The target is the S23 ribosomal protein from Cyanophyceae, or possibly one domain of it.

Target sequence: MSQFLTRKQRYIIDQLPIRLGGIAANLARVNSFGKNPKNSKLVASLLRESAWFIEWSAPDTSLEFALELVEIQRQIVRWLADWSRIWNDELEREIVLAKSQNWSESLLIRSGLLEP

Starting nanobody, numbered sequentially along the chain: QVQLQESGGGLVQAGGSLRLSCAASGRTSSNKAMGWFRQAPGKEREFVATINLSGGSTYYTDSVKGRFTISRDNAKNTVYLQMNSLKPDDTAVYYCAAAPVPFIYGTPARFYDYWGQGTQVTVSS

Modelled complex:
């Protein structure tokens, strides 16, 4: 059943909090998998998918939250446009990992997914 | 990068108890939540319980609240599921899982990146 749906179709089936959690999960994965320098392609794909998820969720969020999501998306696109240089520079790579982790934590707090 | 090993499953009569264990090894510092899912024959894998590793908060699916308790031993990188007042409907393969983010309400298994091989729990009437 699910194998007949596009990625977008599978993603938008979830309610907004779960969709935002998917972005947060991918950004946390950037930090954890990116600690291995061999994971360049995997990290790039996680960032790209995060940008797609932002595109598919931001219209359903408040204006203020959507602006924050779009700023994350813009930074991701800038990194991906120059990915070989970014990934092969240790300091730039560490910035990608740290910012991605911070964005993941912020999204979880802002989304209310951590409510007891 | 992370390996999960379950133990503690078995056969028990209704009303009985079992304690499941899940030991994590490898690059465990990236794990932010660990939990348990279960899959009965012919059914989808379903969420049972999770514990957030930073703050220790716990969450349960409604059908196990009050009967199951998830806990952890940070020194051993191990989580436990104490299962009391077991019912035949609890019969399933129980899987330990670990996620890179704290608990997200109810569940997509796709948020959990690491899985054990499962341990069978069978509750006879």
């Amino acid at each position: 059943m699910s194998q007949f749906l596009t990625r977008k179709q599978r993603y938008i089936i979830d309610q907004l909090p779960i969709r935002l959690g998917g972005i947060a999960a991918n950004l946390a994965r950037v930090n954890s998998f990116g600690k291995n320098p061999k994971n360049s392609k995997l990290v790039a794909s996680l960032l790209r998918e995060s940008a797609w998820f932002i595109e598919w969720s931001a219209p359903d969020t408040s204006l203020e939250f959507a602006l924050e999501l779009v700023e994350i998306q813009r930074q991701i696109v800038r990194w991906l446009a120059d990915w070989s240089r970014i990934w092969n520079d240790e300091l730039e790579r560490e910035i990608v990992l740290a910012k991605s982790q911070n964005w993941s934590e912020s999204l979880l707090i802002r989304s209310g997914l951590l409510e007891p | 990068q992370v390996q999960l090993q379950e133990s503690g499953g078995g056969l028990v009569q209704a009303g009985g108890s079992l304690r499941l264990s899940c030991a994590a090894s490898g690059r465990t510092s990236s794990n932010k939540a660990m939990g348990w899912f279960r899959q009965a024959p012919g059914k989808e894998r379903e969420f049972v319980a999770t514990i957030n590793l930073s703050g220790g908060s716990t969450y349960y699916t409604d059908s196990v609240k009050g009967r199951f308790t998830i806990s952890r031993d940070n020194a051993k990188n191990t989580v436990y599921l104490q299962m009391n007042s077991l019912k035949p409907d609890d019969t399933a393969v129980y899987y330990c899982a670990a996620a890179p983010v704290p608990f997200i309400y109810g569940t997509p298994a796709r948020f959990y990146d690491y899985w054990g091989q499962g341990t069978q729990v069978t509750v006879s009437s």

Every structure and outcome here is a computed prediction, and none is a laboratory measurement.

## Trial 1: I104M + Y105V

Both changes lie in the binder's CDR3 loop. I104 rests against target L113, while Y105 touches target L113 and E115 and hydrogen-bonds to the E115 backbone.

With I104M + Y105V, the binder is predicted to bind the target more avidly, and this variant becomes the baseline. M104 lies against target L114 and makes a backbone-to-backbone hydrogen bond with L113. V105 keeps only the L113 contact, and binder P102 lets go of L114. Flexible methionine and compact valine may fit this leucine-rich tail better, but neither can be credited alone.

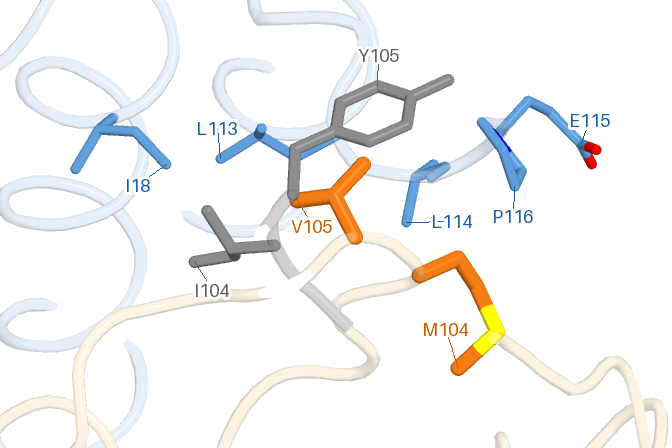
I104M + Y105V near target L113, L114 and E115, with the old binder laid onto the new pose, old side chains gray, new ones orange and target residues blue. In every panel, a dashed line is a polar contact in that particular model; the description keeps to bonds found in a majority of the models.

## Trial 2: D113E

Binder D113, in CDR3, lies against target R29 and forms a salt bridge with it.

Carrying D113E, the binder is predicted to attach far less firmly, so aspartate stays. No reliable binding arrangement emerges. Glutamate keeps the charge but is one carbon longer, which suggests that the pairing with R29 depends on exact reach.

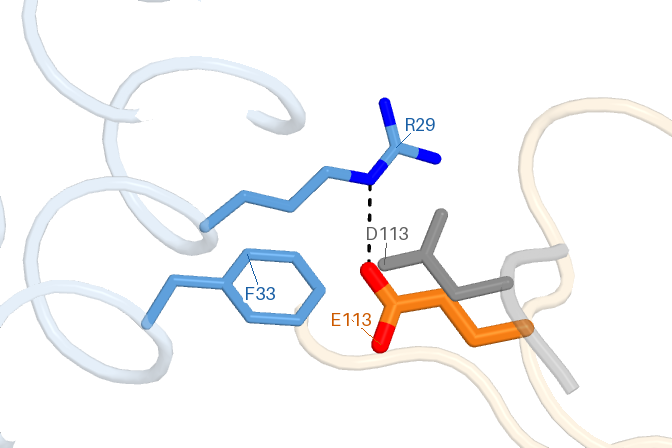
D113E beside target R29 and F33.

## Trial 3: M104I + R110E

Binder M104 contacts target L114 and the L113 backbone. R110, also in CDR3, forms a salt bridge with target D14, and its backbone hydrogen-bonds to target R29.

Where M104I + R110E is made, predicted affinity falls steeply, and the baseline stands. The variant has no dependable placement on the target. An acid facing D14 could turn attraction into repulsion, though the return to isoleucine may also contribute.

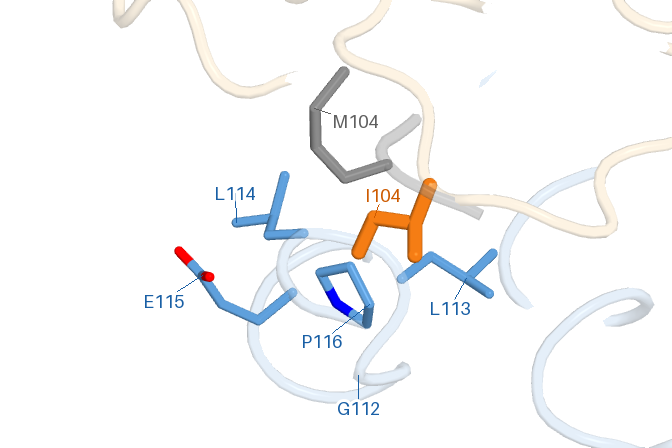
M104I near target L113 and L114, with the variant laid onto the earlier pose.

## Trial 4: V101R + F103Y

In CDR3, V101 sits against target A25 and L108, and F103 against target G21, L108 and L113.

The complex bearing V101R + F103Y is expected to be much looser than the baseline, and both changes are dropped. Its geometry is too uncertain to read. Each change brings a polar group to a nonpolar surface, and arginine adds considerable bulk, so either could be responsible.

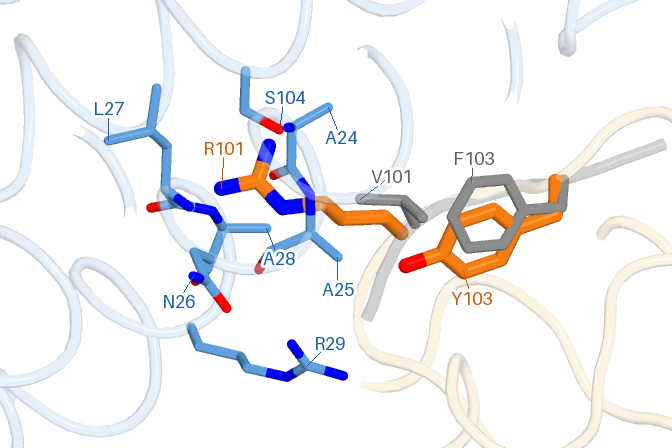
V101R + F103Y near target A24, A25, A28 and S104, with the variant laid onto the earlier pose.

## Trial 5: F111L

The ring of binder F111, in CDR3, covers I18, G21 and G22 on a target helix.

Variant F111L is modelled as a weaker binder and is set aside. L111 gives up that packing, though its backbone hydrogen-bonds to target R29. Binder P100 gains target A25, while binder Y59 loses target P116. Glycines leave a flat patch on a helix, which a ring probably covers better than leucine does.

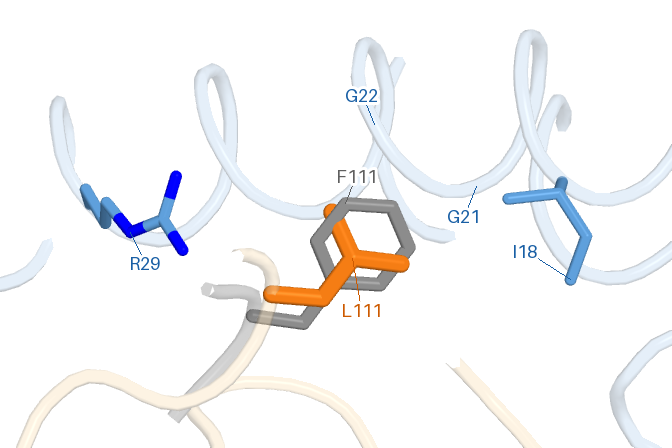
F111L with target I18, G21, G22 and R29.

## Trial 6: R110Y

Binder R110 pairs its positive charge with target D14 and bonds to target R29 through its backbone.

The expected effect of R110Y on affinity is detrimental, so arginine remains. Y110 keeps the backbone bond and hydrogen-bonds to D14, while binder Y59 loses target P116. A neutral hydrogen bond seems an incomplete substitute for the salt bridge.

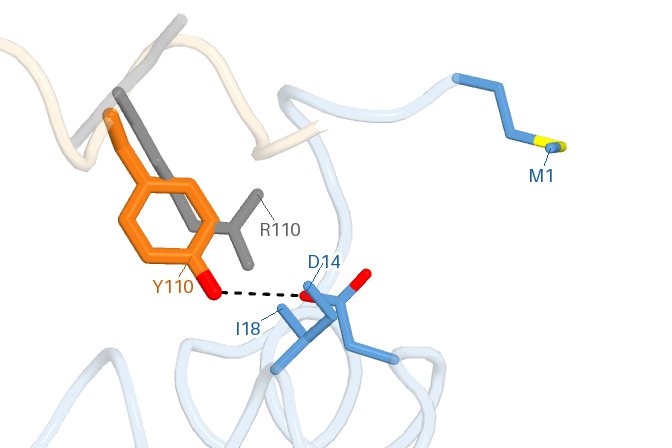
R110Y with target M1, D14 and I18.

## Trial 7: V101F

Binder V101 places a small, branched side chain against target A25 and L108.

With V101F, the binder is predicted to bind much less avidly, and the baseline is unchanged. F101 retains both partners and adds target A28. However, binder F103 and M104 lose their packing and backbone bond, respectively, with target L113, and Y59 loses target P116. The ring probably takes up too much room for its neighbors to settle.

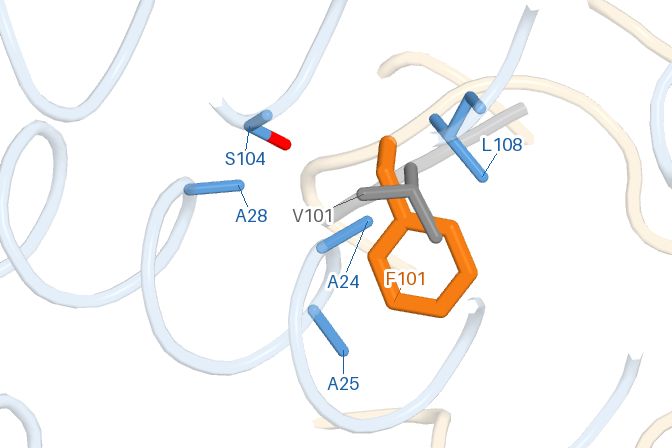
V101F among target A25, A28 and L108.

## Trial 8: F111W

Binder F111 spans the patch formed by target I18, G21 and G22.

Carrying F111W, the binder is expected to attach less firmly, so phenylalanine is kept. W111 touches I18 and G22 and makes a backbone hydrogen bond to target R29, but misses G21. Since leucine also fares worse, the patch appears to favor phenylalanine's particular size and shape.

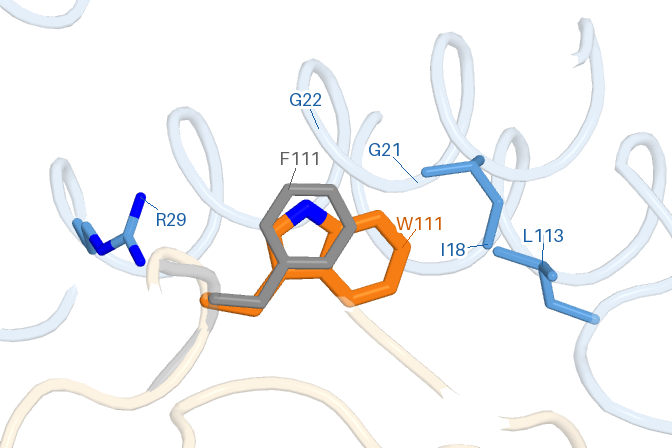
F111W with target I18, G21, G22 and R29.

## Trial 9: Y59G

Binder Y59, in CDR2, leans on P116, the last residue of the target chain.

Where Y59G is made, computed affinity slips, and the change is discarded. G59 has no lasting contact with the target, although binder P102 regains target L114. Aromatic rings pack well against proline, so that loss may matter. Glycine could also make the binder's own backbone less stable.

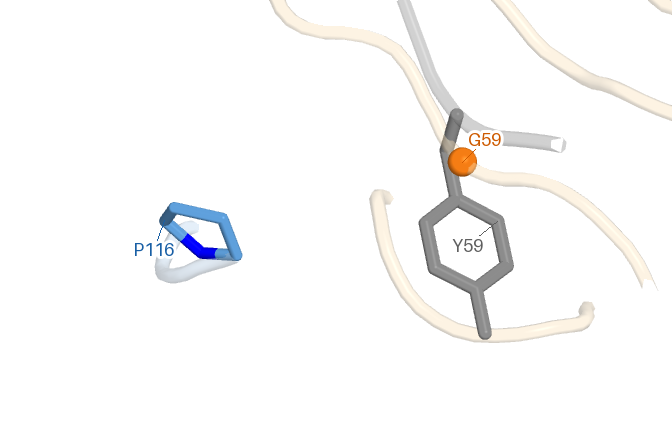
Y59G beside target P116.

## Trial 10: V101N

Binder V101 meets the nonpolar side chains of target A25 and L108.

The complex bearing V101N is predicted to be far looser than the baseline, so valine stays. N101 still touches L108 and hydrogen-bonds to target S104, but the binder shifts, and its F103 and V105 both leave target L113. The new polar bond apparently cannot repay the disturbed hydrophobic fit.

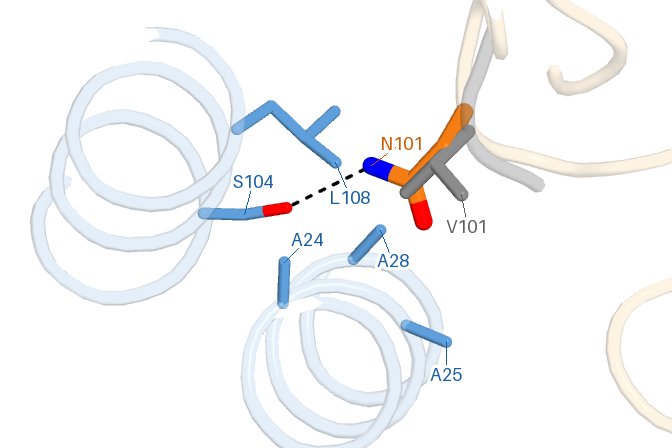
V101N with target A25, S104 and L108.

## Trial 11: P100L + R110E

Binder P100, in CDR3, rests on target R29. R110 holds the salt bridge to target D14 and a backbone bond to R29.

Variant P100L + R110E is modelled as a severely compromised binder and is not carried forward. L100 touches R29 and reaches target S32. E110 keeps the backbone bond but loses the salt bridge. As in trial 3, the charge reversal is a suspect, though this pair alone cannot establish that.

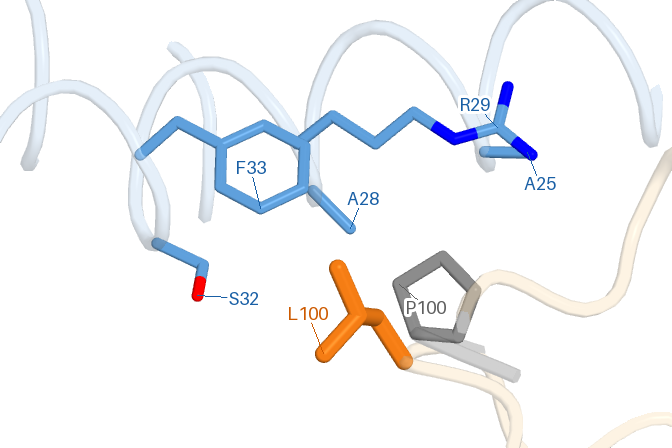
P100L with target A28, R29 and S32.

## Trial 12: Y112R

Binder Y112 lies in CDR3 between F111 and D113 and makes no consistent contact with the target.

The expected effect of Y112R on affinity is strongly detrimental, so tyrosine remains. No trustworthy pose is found, and the contacts do not explain why. The tyrosine may support the loop's shape, or an added positive charge may be unwelcome near target R29.

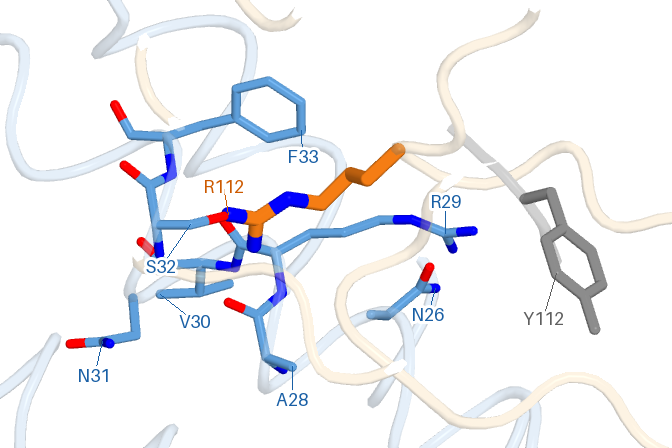
Y112R near target N26, R29 and F33, with the variant laid onto the earlier pose.

## Trial 13: P100L

Binder P100, whose partner is target R29, now changes on its own.

With P100L, the binder is predicted to bind more avidly, and this becomes the baseline. L100 spreads across target A28, R29 and S32, and binder P102 recovers target L114. Leucine probably covers helix surface that proline cannot reach. This result also points to R110E as the harmful change in trial 11.

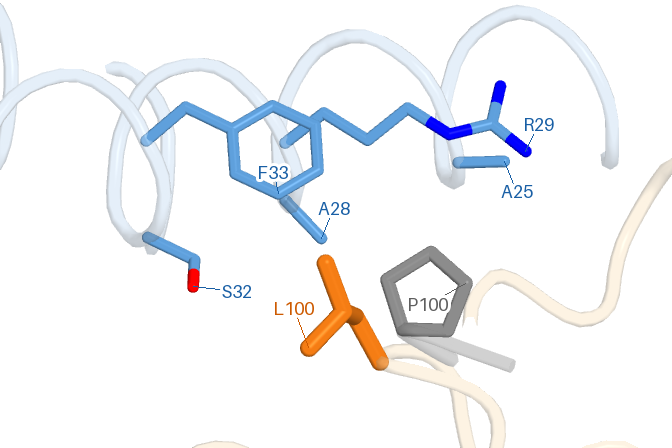
P100L against target A28, R29, S32 and F33.

## Trial 14: S30D

Binder S30, in CDR1, only grazes target S32 and K35.

Carrying S30D, the binder is predicted to attach more firmly, and the change joins the baseline. D30 sits against S32, hydrogen-bonds to it and forms a salt bridge with K35. The carboxylate appears to suit both a hydroxyl donor and a positive neighbor, making a marginal contact useful.

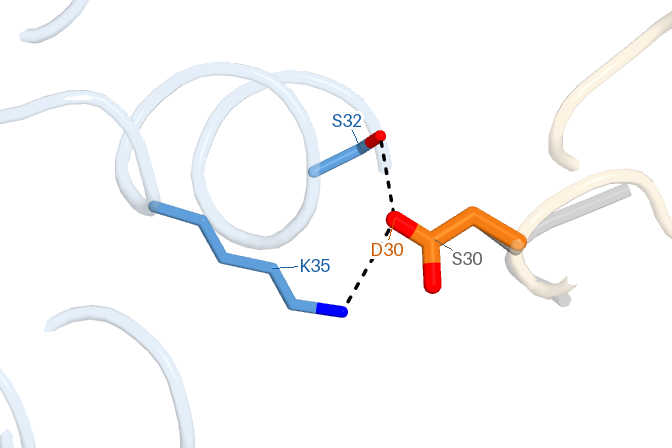
S30D with target S32 and K35.

## Trial 15: V105L

Binder V105 lies against L113 in the target's tail.

Where V105L is made, predicted affinity is roughly preserved, and the baseline keeps valine. L105 merely brushes target I18 and E115. Binder M104 gains target G21 but loses its backbone bond to L113, while binder F103 leaves L113 and F111 leaves I18. The contacts do not explain the tie, though it suggests some freedom in how the tail is held.

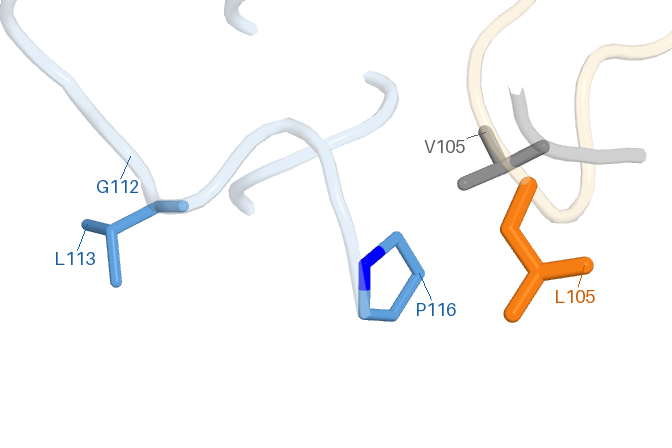
V105L near target G112, L113 and P116.

## Trial 16: V101G

Binder V101 still occupies the space by target A25 and L108.

The complex bearing V101G is expected to be much looser than the baseline, and the change is dropped. G101 hardly reaches target A28 and L108, while binder F103 picks up A25. Removing the side chain probably leaves a gap and loosens the loop. Together with the larger and more polar replacements, this suggests a site closely matched to valine.

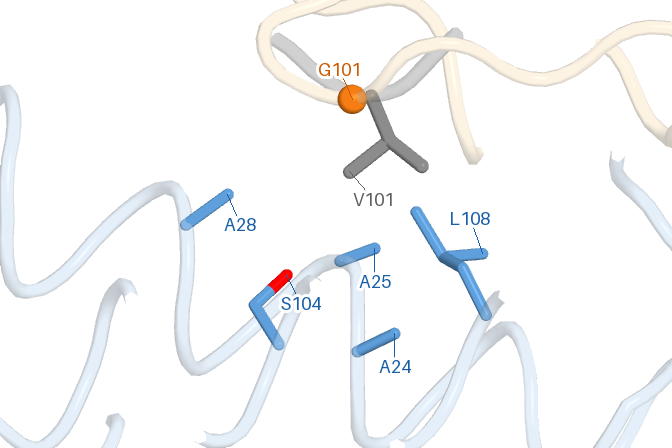
V101G with target A25, A28 and L108.

## Trial 17: D30T

Binder D30 hydrogen-bonds to target S32 and pairs with target K35.

Variant D30T is modelled as a poorer binder, so aspartate stays. T30 makes only glancing contact with S32, and both polar links disappear. Threonine resembles the original serine here, supporting the idea that this position benefits from a negative charge.

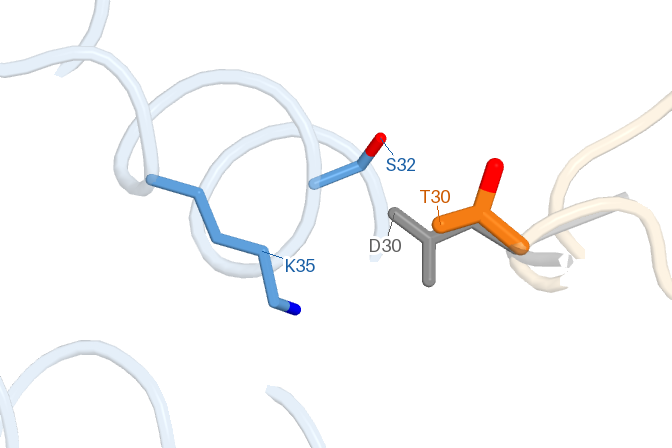
D30T with target S32 and K35.

## Trial 18: L100M + Y114K

In the baseline, binder L100 covers target A28, R29, S32 and F33. Binder Y114, at the end of CDR3, lightly touches F33.

The expected effect of L100M + Y114K on affinity is strongly detrimental, and neither change is kept. M100 loses A28 but retains the other partners, and K114 has no stable target contact. Poorer packing, a lost aromatic support or added positive charge could each contribute, and this trial cannot separate them.

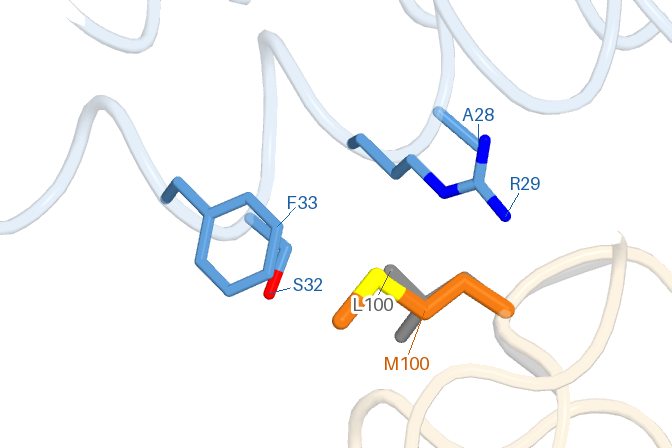
L100M with target A28, R29, S32 and F33.

## What this target wants

The best design is the baseline from trial 14, carrying S30D + P100L + I104M + Y105V. It is predicted to bind far better than the start, with a confidently modelled interface.

Final sequence: QVQLQESGGGLVQAGGSLRLSCAASGRTSDNKAMGWFRQAPGKEREFVATINLSGGSTYYTDSVKGRFTISRDNAKNTVYLQMNSLKPDDTAVYYCAAALVPFMVGTPARFYDYWGQGTQVTVSS

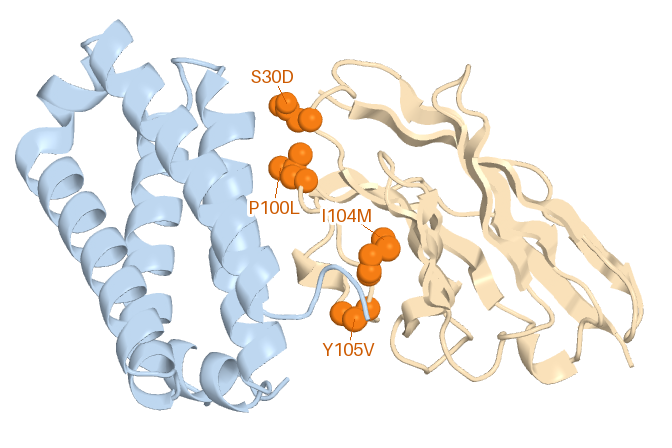
The whole final complex, with the target pale blue, the binder pale orange and side chains that differ from the start as orange spheres.

The predictions favor a closely fitted hydrophobic CDR3. Binder L100 covers the target helix from A28 to F33, V101 fits against A25 and L108, and F111 lies over I18, G21 and G22. Binder P102, F103, M104 and V105 together cover target L108, L113 and L114, and P108 adds packing on I18. Position 105 accepts leucine as well as valine.

Around this core, the predictions favor complementary charges: binder D30 for target K35, R110 for target D14, and the short acid D113 for target R29. Binder R27 remains near the like-charged target K35, a possible weakness that no trial tests.

They disfavor bulk, polarity or a missing side chain at binder position 101, leucine or tryptophan at 111, a longer acid at 113, and loss of the charge at 30 or 110. They also favor keeping binder Y59 and Y112, although neither is a steady contact in the final complex.